# Substitutions in an antibody Fv against Azospirillum peptidase S24

The target was peptidase S24 from Azospirillum.

Target sequence: MQWPLPVIARPCPVIQVEALVSAGFPSPAADYVEGRIDLTEVLVPHPSSTFTLRVVGHSMVRAGIHDGDFAIVDRSLVARHDDVVVAALDGELVCKRLLRRSGRVYLVAESDDPAYRPIEVTDRDSFEIWGVVTATIRMHRR

Starting Fv, numbered sequentially along each chain: VH: QVQLVQSGAEVKKPGASVKVSCKASGYTFTKSEMHWVRQAPGQGLEWMGYIKPKFNTAKYNEKFKGKATMTSDTSASTAYMELSSLRSDDTAVYYCARQNQLQGSLDYWGQGTTVTVSS VL: DIVMTQSPSTLSASVGDRVTITCKASQSISEQLAWYQQKPGKAPKLLISDASYLQSGVPSRFSGSGSGTEFTLTISSLQPDDFATYFCQQFKPEPETFGQGTKLEIK

Computed backbone of the complex, before any changes:
């Protein structure tokens, strides 16, 4: 189990390059609009309630969340139907899709592996929505 | 058994502030979000936002940012909403309502607090 | 913001009638819709969550249906206690929004 780490929020201005992708040409040198964004404000609008954790395993690969990614988790948000959440279940943190349907709540993997079965949440479970995943960061080359 | 008891009616002048309380009992206060909903006279219901008591963090309907401030005191099992710079169009009944822990709907409501803003 | 439109705005009915109130969402909200009953001077009361899930203590004559953009609340045999205003509410995207209400009157 990896413990979530709180985010240290300091301004992080970076240059944002905007390509006109709807125009059909990937030409960042010719068509971009240059500006600045504060990466901390984009990723961490609520610093006191935002944490990171490292994703382990493959249960969310169809959601584009892979082993080794960093999840940005905001604990100030209400979890909604179709959110990706971190839930505390029997003392373990798990990352799943939250589905609400017909008065029932499910934690669902986003994987082709049939071993990942939906988990129905009941009042008797050791269960808590720990936070809402608002972003993931996948490191490629440094 | 779940009960939400709100503070009493308030009459205020324009420019003043008001703080409405909502005391919860019959459940674990930190396990459910507390929402605030307003109802202007003769009108429908309007969602204002919520407070998460466990973290004392709030999320607002954009319409009410700068007008409303939502807080909580977990030791008193009480949620608060403060309205600032009151105007006559802030006259309404203000409800607190508990979010169901699983379903996300508002399953228990306070009795409402009437705030009247008049000169 | 998702606009919730109820129809009719006012409904007159007699005890024993079957009544239906509709609620339309401006975009899909899956099943993330609740129905509330409000009597004059009182707080709203949750009747139905997830479009069709009847709350504990709510009489079985109340039922809900729908998914996506169109939802109905049905009272199968109207009782004197049912004369009130009814609101739908969506809770899928923020801001959460309510319908304008349907006033159910005796007659």

All structures and binding effects described here were predicted by computation, and none was measured.

## 1. Light-chain Glu96→Leu

Light-chain Glu96→Leu, in CDR-L3, underperformed the starting sequence in silico and was not kept. The glutamate had lain against target Arg80 and formed a salt bridge with it. Leucine offered a similar volume without the charge, so losing that pairing was the likely cost. The variant could not be placed on the target with confidence, leaving the leucine's own contacts unknown.

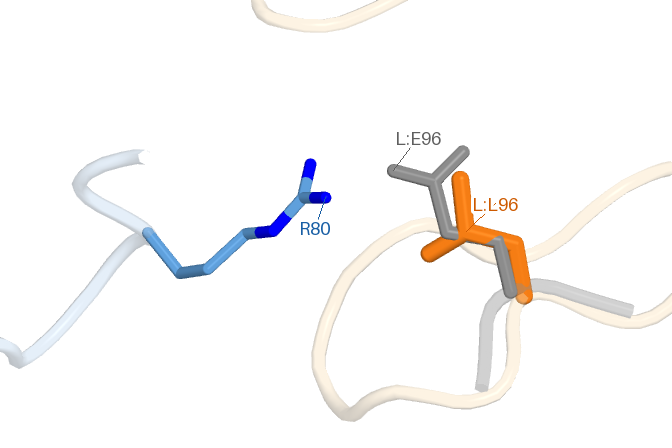
Light-chain Glu96→Leu beside target Arg80, with the old side chain in gray, the new one in orange and the target in blue. These views use one predicted model apiece and draw its polar contacts as dashes; the text counts only contacts that most of the models share.

## 2. Light-chain Glu31→Trp and Phe91→Tyr

Together, light-chain Glu31→Trp in CDR-L1 and Phe91→Tyr in CDR-L3 underperformed the parent sequence by a wide margin in silico, and both were dropped. Glu31 had hydrogen-bonded to the backbone of target Ser102, while Phe91 had used its own backbone to bond to target Arg80. No reliable model of the new complex emerged. Tryptophan could not replace a carboxylate as an acceptor, and both substitutions added bulk, but their shares of the loss could not be separated.

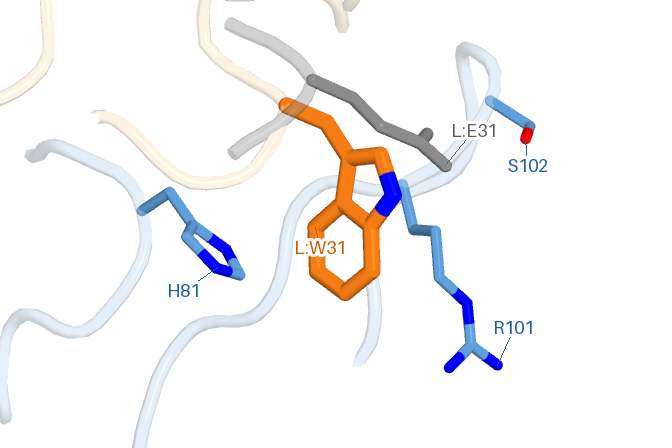
Light-chain Glu31→Trp with target His81, Arg101 and Ser102.

## 3. Light-chain Phe91→Trp

Made alone, light-chain Phe91→Trp underperformed heavily in silico, so the parent sequence stood. The contact with target Arg80 had been a main-chain hydrogen bond, which tryptophan could in principle have made too. The larger indole may have crowded its surroundings and displaced the loop, although the predicted arrangement was too uncertain to show this.

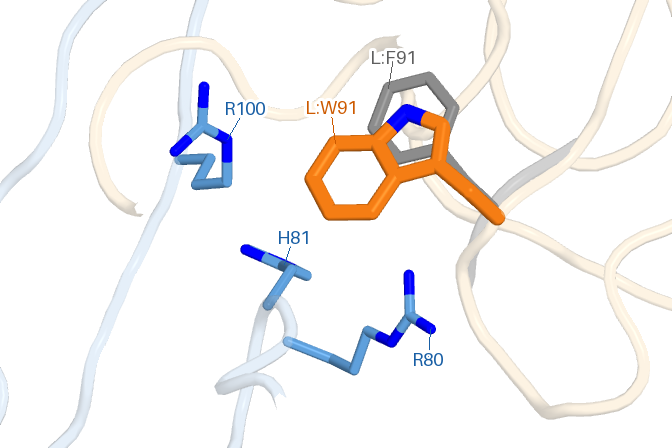
Light-chain Phe91→Trp with target Arg80, His81 and Arg100.

## 4. Heavy-chain Lys52→Glu

The charge reversal heavy-chain Lys52→Glu, in CDR-H2, greatly underperformed the parent sequence in silico and was discarded. The lysine had rested on target Ser76 and donated hydrogen bonds to the backbone of target Arg75 and Leu77. A glutamate could not donate to those carbonyl oxygens and would probably have been repelled by them. That remained an inference, since the variant had no dependable binding geometry.

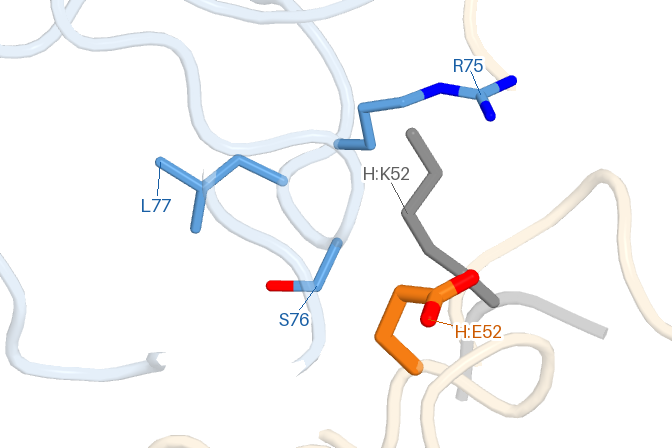
Heavy-chain Lys52→Glu with target Arg75, Ser76 and Leu77.

## 5. Heavy-chain Glu33→Phe

With heavy-chain Glu33→Phe in CDR-H1, the design far outperformed the parent sequence in silico and replaced it. The glutamate had sat against target Val78, putting a charged group beside a nonpolar one. Phenylalanine covered both Val78 and Leu77, and probably suited this hydrophobic stretch of loop because it could be buried without stripping water from a charge.

The neighbouring CDR-H2 contacts shifted as well. Heavy-chain Phe55 picked up target Ser49 and Phe51, and heavy-chain Thr57 reached target His46. Meanwhile heavy-chain Lys52 lost its hydrogen bonds to the target backbone, and heavy-chain Lys54 lost its salt bridge to target Glu128. Those bonds were apparently expendable here, suggesting that the penalty in trial 4 had owed something to the added negative charge itself.

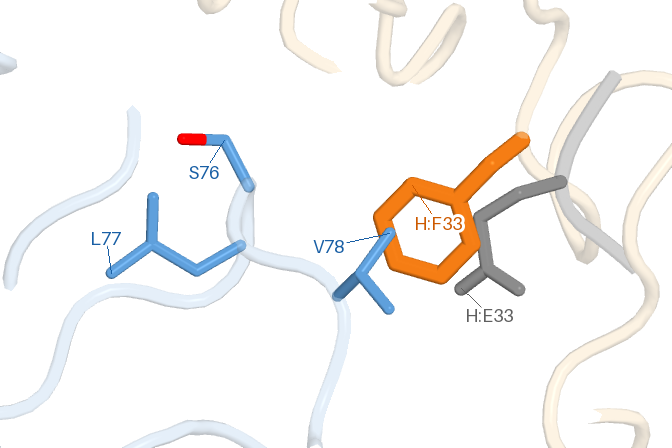
Heavy-chain Glu33→Phe with target Ser76, Leu77 and Val78.

## 6. Heavy-chain Thr57→Val

Heavy-chain Thr57→Val, in CDR-H2, outperformed the new parent sequence in silico and was carried forward. Threonine had touched target His46 and Ser76 and hydrogen-bonded to target Ser48. Valine, nearly the same shape with a methyl in place of the hydroxyl, kept the packing and gave up the bond. The hydroxyl had perhaps gained less from Ser48 than it paid to leave water.

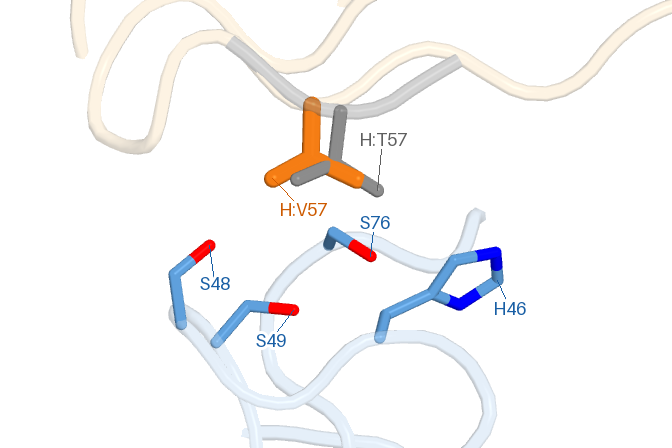
Heavy-chain Thr57→Val with target His46, Ser48, Ser49 and Ser76.

## 7. Light-chain Phe91→Glu

Light-chain Phe91→Glu roughly matched the parent sequence in silico and was not adopted. The main-chain hydrogen bond to target Arg80 survived, so the aromatic ring appeared dispensable.

Nearby contacts were traded. Target Arg100 gained a hydrogen bond to the backbone of heavy-chain Gln101, but lost its packing with light-chain Gln32 and its salt bridge with light-chain Asp50. That aspartate instead met target Ser102 and the backbone of target Gly103. The gains and losses may simply have cancelled.

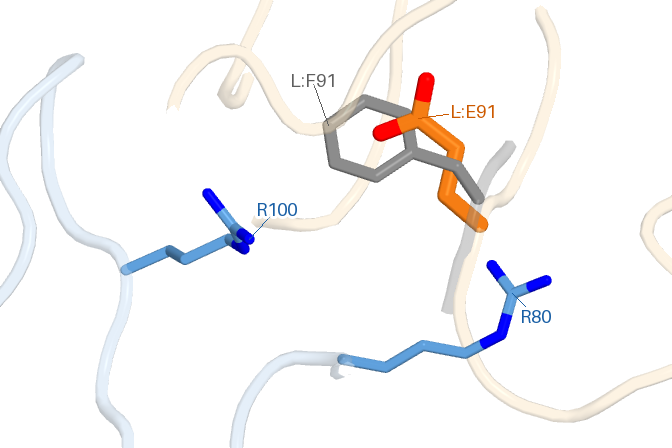
Light-chain Phe91→Glu with target Arg80 and Arg100.

## 8. Light-chain Gln32→Asn and Tyr53→Asn

The pairing of light-chain Gln32→Asn in CDR-L1 with Tyr53→Asn in CDR-L2 underperformed severely in silico, and neither was retained. Gln32 had lain against target His81 and Arg100, hydrogen-bonding to the latter, while Tyr53 had covered target Gly103. The shorter amide might have fallen short of its partners, and removing the ring might have uncovered the glycine. With no trustworthy structure for the variant, either substitution or both could have been responsible.

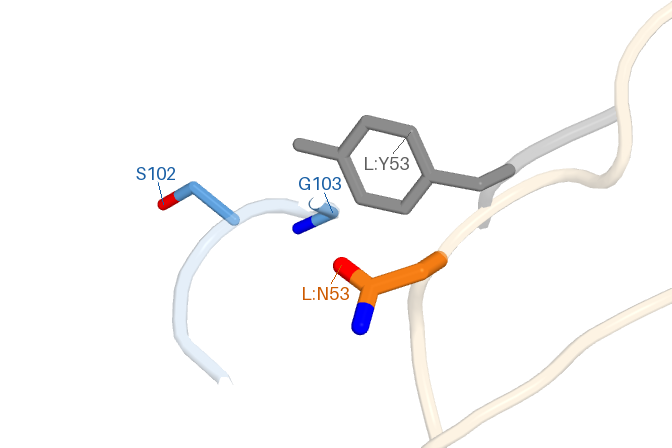
Light-chain Tyr53→Asn with target Ser102 and Gly103.

## 9. Light-chain Ser52→Asp and Phe91→Ser

Combining light-chain Ser52→Asp in CDR-L2 with Phe91→Ser gave a design that outperformed the parent sequence in silico, and both substitutions were kept. Ser52 had made no consistent contact, whereas the aspartate, a good acceptor, lay against target Ser102 and hydrogen-bonded to it. Serine at position 91 preserved the main-chain bond to target Arg80.

Elsewhere, the backbone of heavy-chain Gln101 bonded to target Arg100, light-chain Gln32 exchanged packing on that arginine for a bond to its backbone, and light-chain Asp50 settled against target Ser102. Light-chain Glu31 lost its bond to the Ser102 backbone, and heavy-chain Phe55 left target Phe51. The new aspartate contact was a plausible source of the gain, but neither substitution was tested alone.

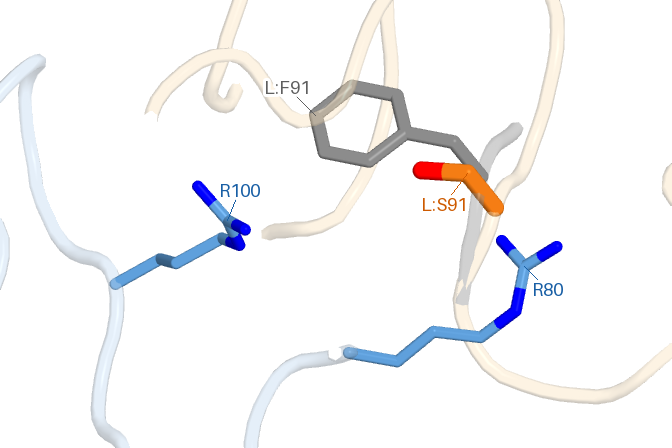
Light-chain Phe91→Ser with target Arg80 and Arg100.

## 10. Heavy-chain Phe55→Asn

In CDR-H2, heavy-chain Phe55→Asn underperformed the parent sequence by a large margin in silico and was set aside. The ring had packed against target Ser49 and Arg75. An aromatic face makes a good partner for the long side chain and flat guanidinium of arginine, and a small polar amide presumably could not supply that surface. Where the asparagine ended up was unclear, because the complex could not be modelled confidently.

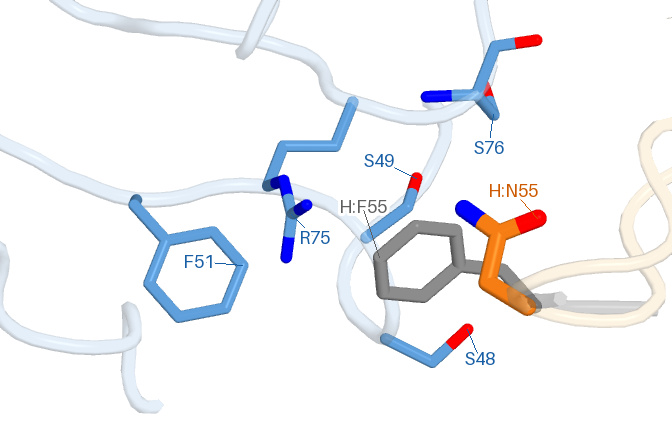
Heavy-chain Phe55→Asn with target Ser48, Ser49, Phe51, Arg75 and Ser76.

## 11. Heavy-chain Tyr50→Leu

Heavy-chain Tyr50→Leu, also in CDR-H2, underperformed in silico, and the tyrosine stayed. It had packed on target Leu77 and Val78 while hydrogen-bonding to the Val78 backbone. Leucine retained only the packing on Val78. New contacts from heavy-chain Phe33 to target Ser76 and from heavy-chain Lys59 to target His46 evidently did not compensate. Hydrophobicity alone seemed insufficient at a site where tyrosine had offered both reach and a hydroxyl.

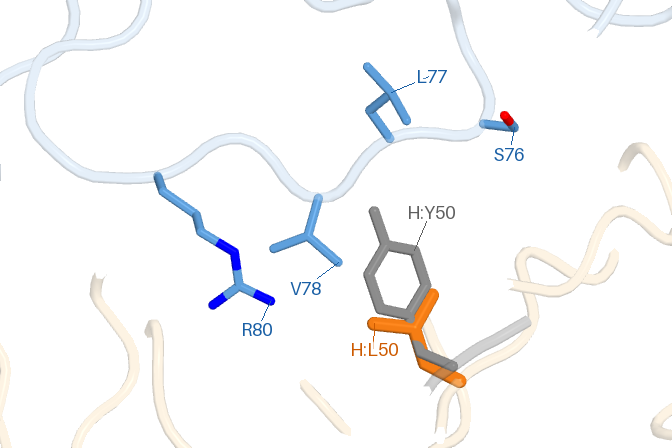
Heavy-chain Tyr50→Leu with target Ser76, Leu77, Val78 and Arg80.

## 12. Heavy-chain Gln99→Trp

The CDR-H3 substitution heavy-chain Gln99→Trp came out about level in silico, leaving the parent sequence unchanged. Both side chains packed on target Val78, so the larger one found no additional partner. Heavy-chain Phe33 and Phe55 gained contacts with target Ser76 and Phe51, respectively. Within CDR-H3, however, Gln101 lost target Glu128 and the Ile129 backbone, and Leu102 lost target Val105. Closer packing in one region seemed to be offset by a looser hold on these target strands.

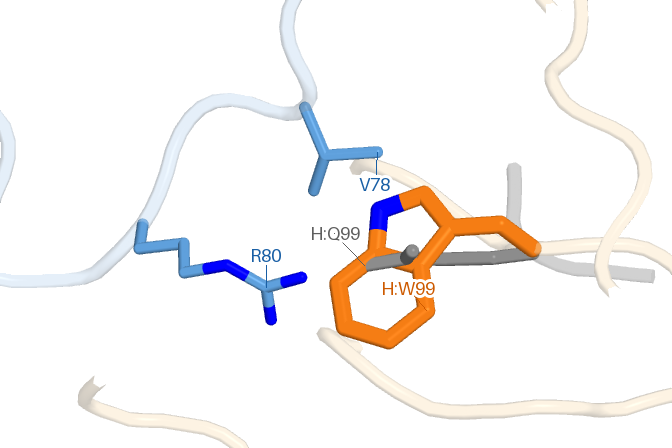
Heavy-chain Gln99→Trp with target Val78 and Arg80.

## 13. Light-chain Ser91→Asn

Light-chain Ser91→Asn performed much like the parent sequence in silico, and serine was retained. The main-chain hydrogen bond to target Arg80 persisted, with no changes elsewhere. This fitted a position that worked through its backbone and accepted quite different side chains, provided they were no larger than phenylalanine.

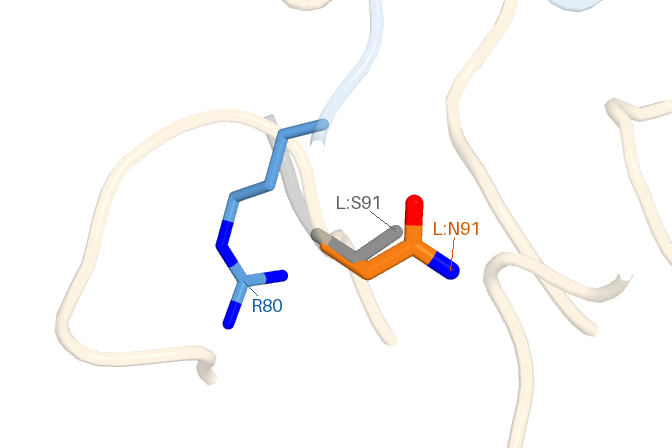
Light-chain Ser91→Asn with target Arg80.

## 14. Light-chain Tyr53→Leu

The variant carrying light-chain Tyr53→Leu underperformed the parent sequence in silico and was not kept. Tyrosine had spanned target Ser102 and Gly103, but leucine reached only the glycine. Light-chain Asp50 also lost its contacts with both residues, and light-chain Asp52 lost its hydrogen bond to Ser102.

Heavy-chain Phe55 and Leu102 gained packing on target Phe51 and Thr122, respectively, and light-chain Glu31 regained its bond to the target Ser102 backbone, but these did not make up the difference. The flat ring had probably helped seat the whole of CDR-L2 against this loop.

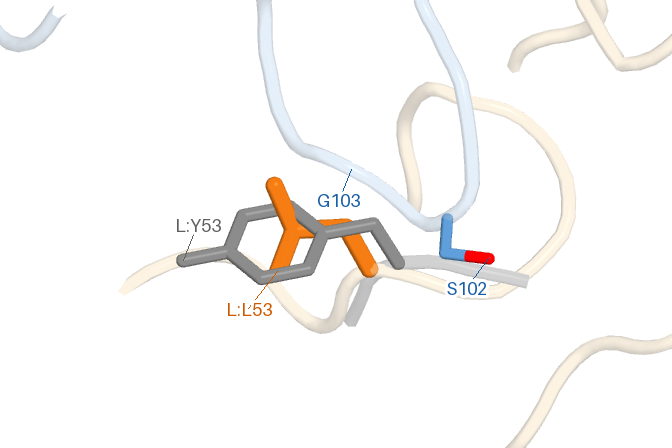
Light-chain Tyr53→Leu with target Ser102 and Gly103.

## The final design and what the predictions favored

The best design came from trial 9 and far outperformed the starting sequence in silico, with a confidently predicted interface. It carried heavy-chain Glu33→Phe and Thr57→Val, together with light-chain Ser52→Asp and Phe91→Ser.

Final sequence: VH: QVQLVQSGAEVKKPGASVKVSCKASGYTFTKSFMHWVRQAPGQGLEWMGYIKPKFNVAKYNEKFKGKATMTSDTSASTAYMELSSLRSDDTAVYYCARQNQLQGSLDYWGQGTTVTVSS VL: DIVMTQSPSTLSASVGDRVTITCKASQSISEQLAWYQQKPGKAPKLLISDADYLQSGVPSRFSGSGSGTEFTLTISSLQPDDFATYFCQQSKPEPETFGQGTKLEIK

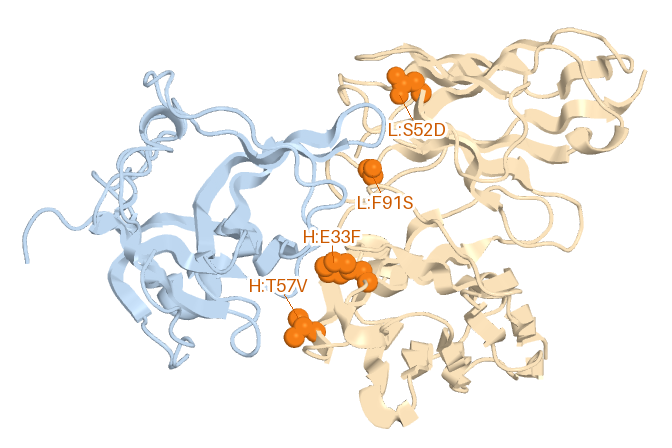
The final complex, with the target in pale blue, the Fv in pale orange and side chains that differ from the start as orange spheres.

On the heavy-chain side, the predictions favored aromatic and nonpolar cover for the target loop from Arg75 to Val78. Phe33 on target Leu77 and Val78 brought the largest gain. Tyr50 added packing and a hydrogen bond to the target backbone, Phe55 lay against target Arg75, and valine suited position 57 better than threonine.

On the light-chain side, they favored mostly polar partners. Glu94 and Glu96 formed salt bridges with target Arg80, though only Glu96 was tested. The target segment from Arg100 to Gly103 was met by light-chain Glu31, Gln32, Asp50, Asp52 and Tyr53, with help from the backbone of heavy-chain Gln101 and Leu102. Of these, only Tyr53 was varied alone, and its ring was preferred to leucine. There was more latitude at light-chain position 91, which bonded through its backbone, and at heavy-chain position 99.

The changes to avoid, by these predictions, were an acid at heavy-chain position 33 or 52, tryptophan at light-chain position 91, loss of the charge at light-chain Glu96, and smaller nonaromatic replacements for heavy-chain Tyr50, heavy-chain Phe55 or light-chain Tyr53.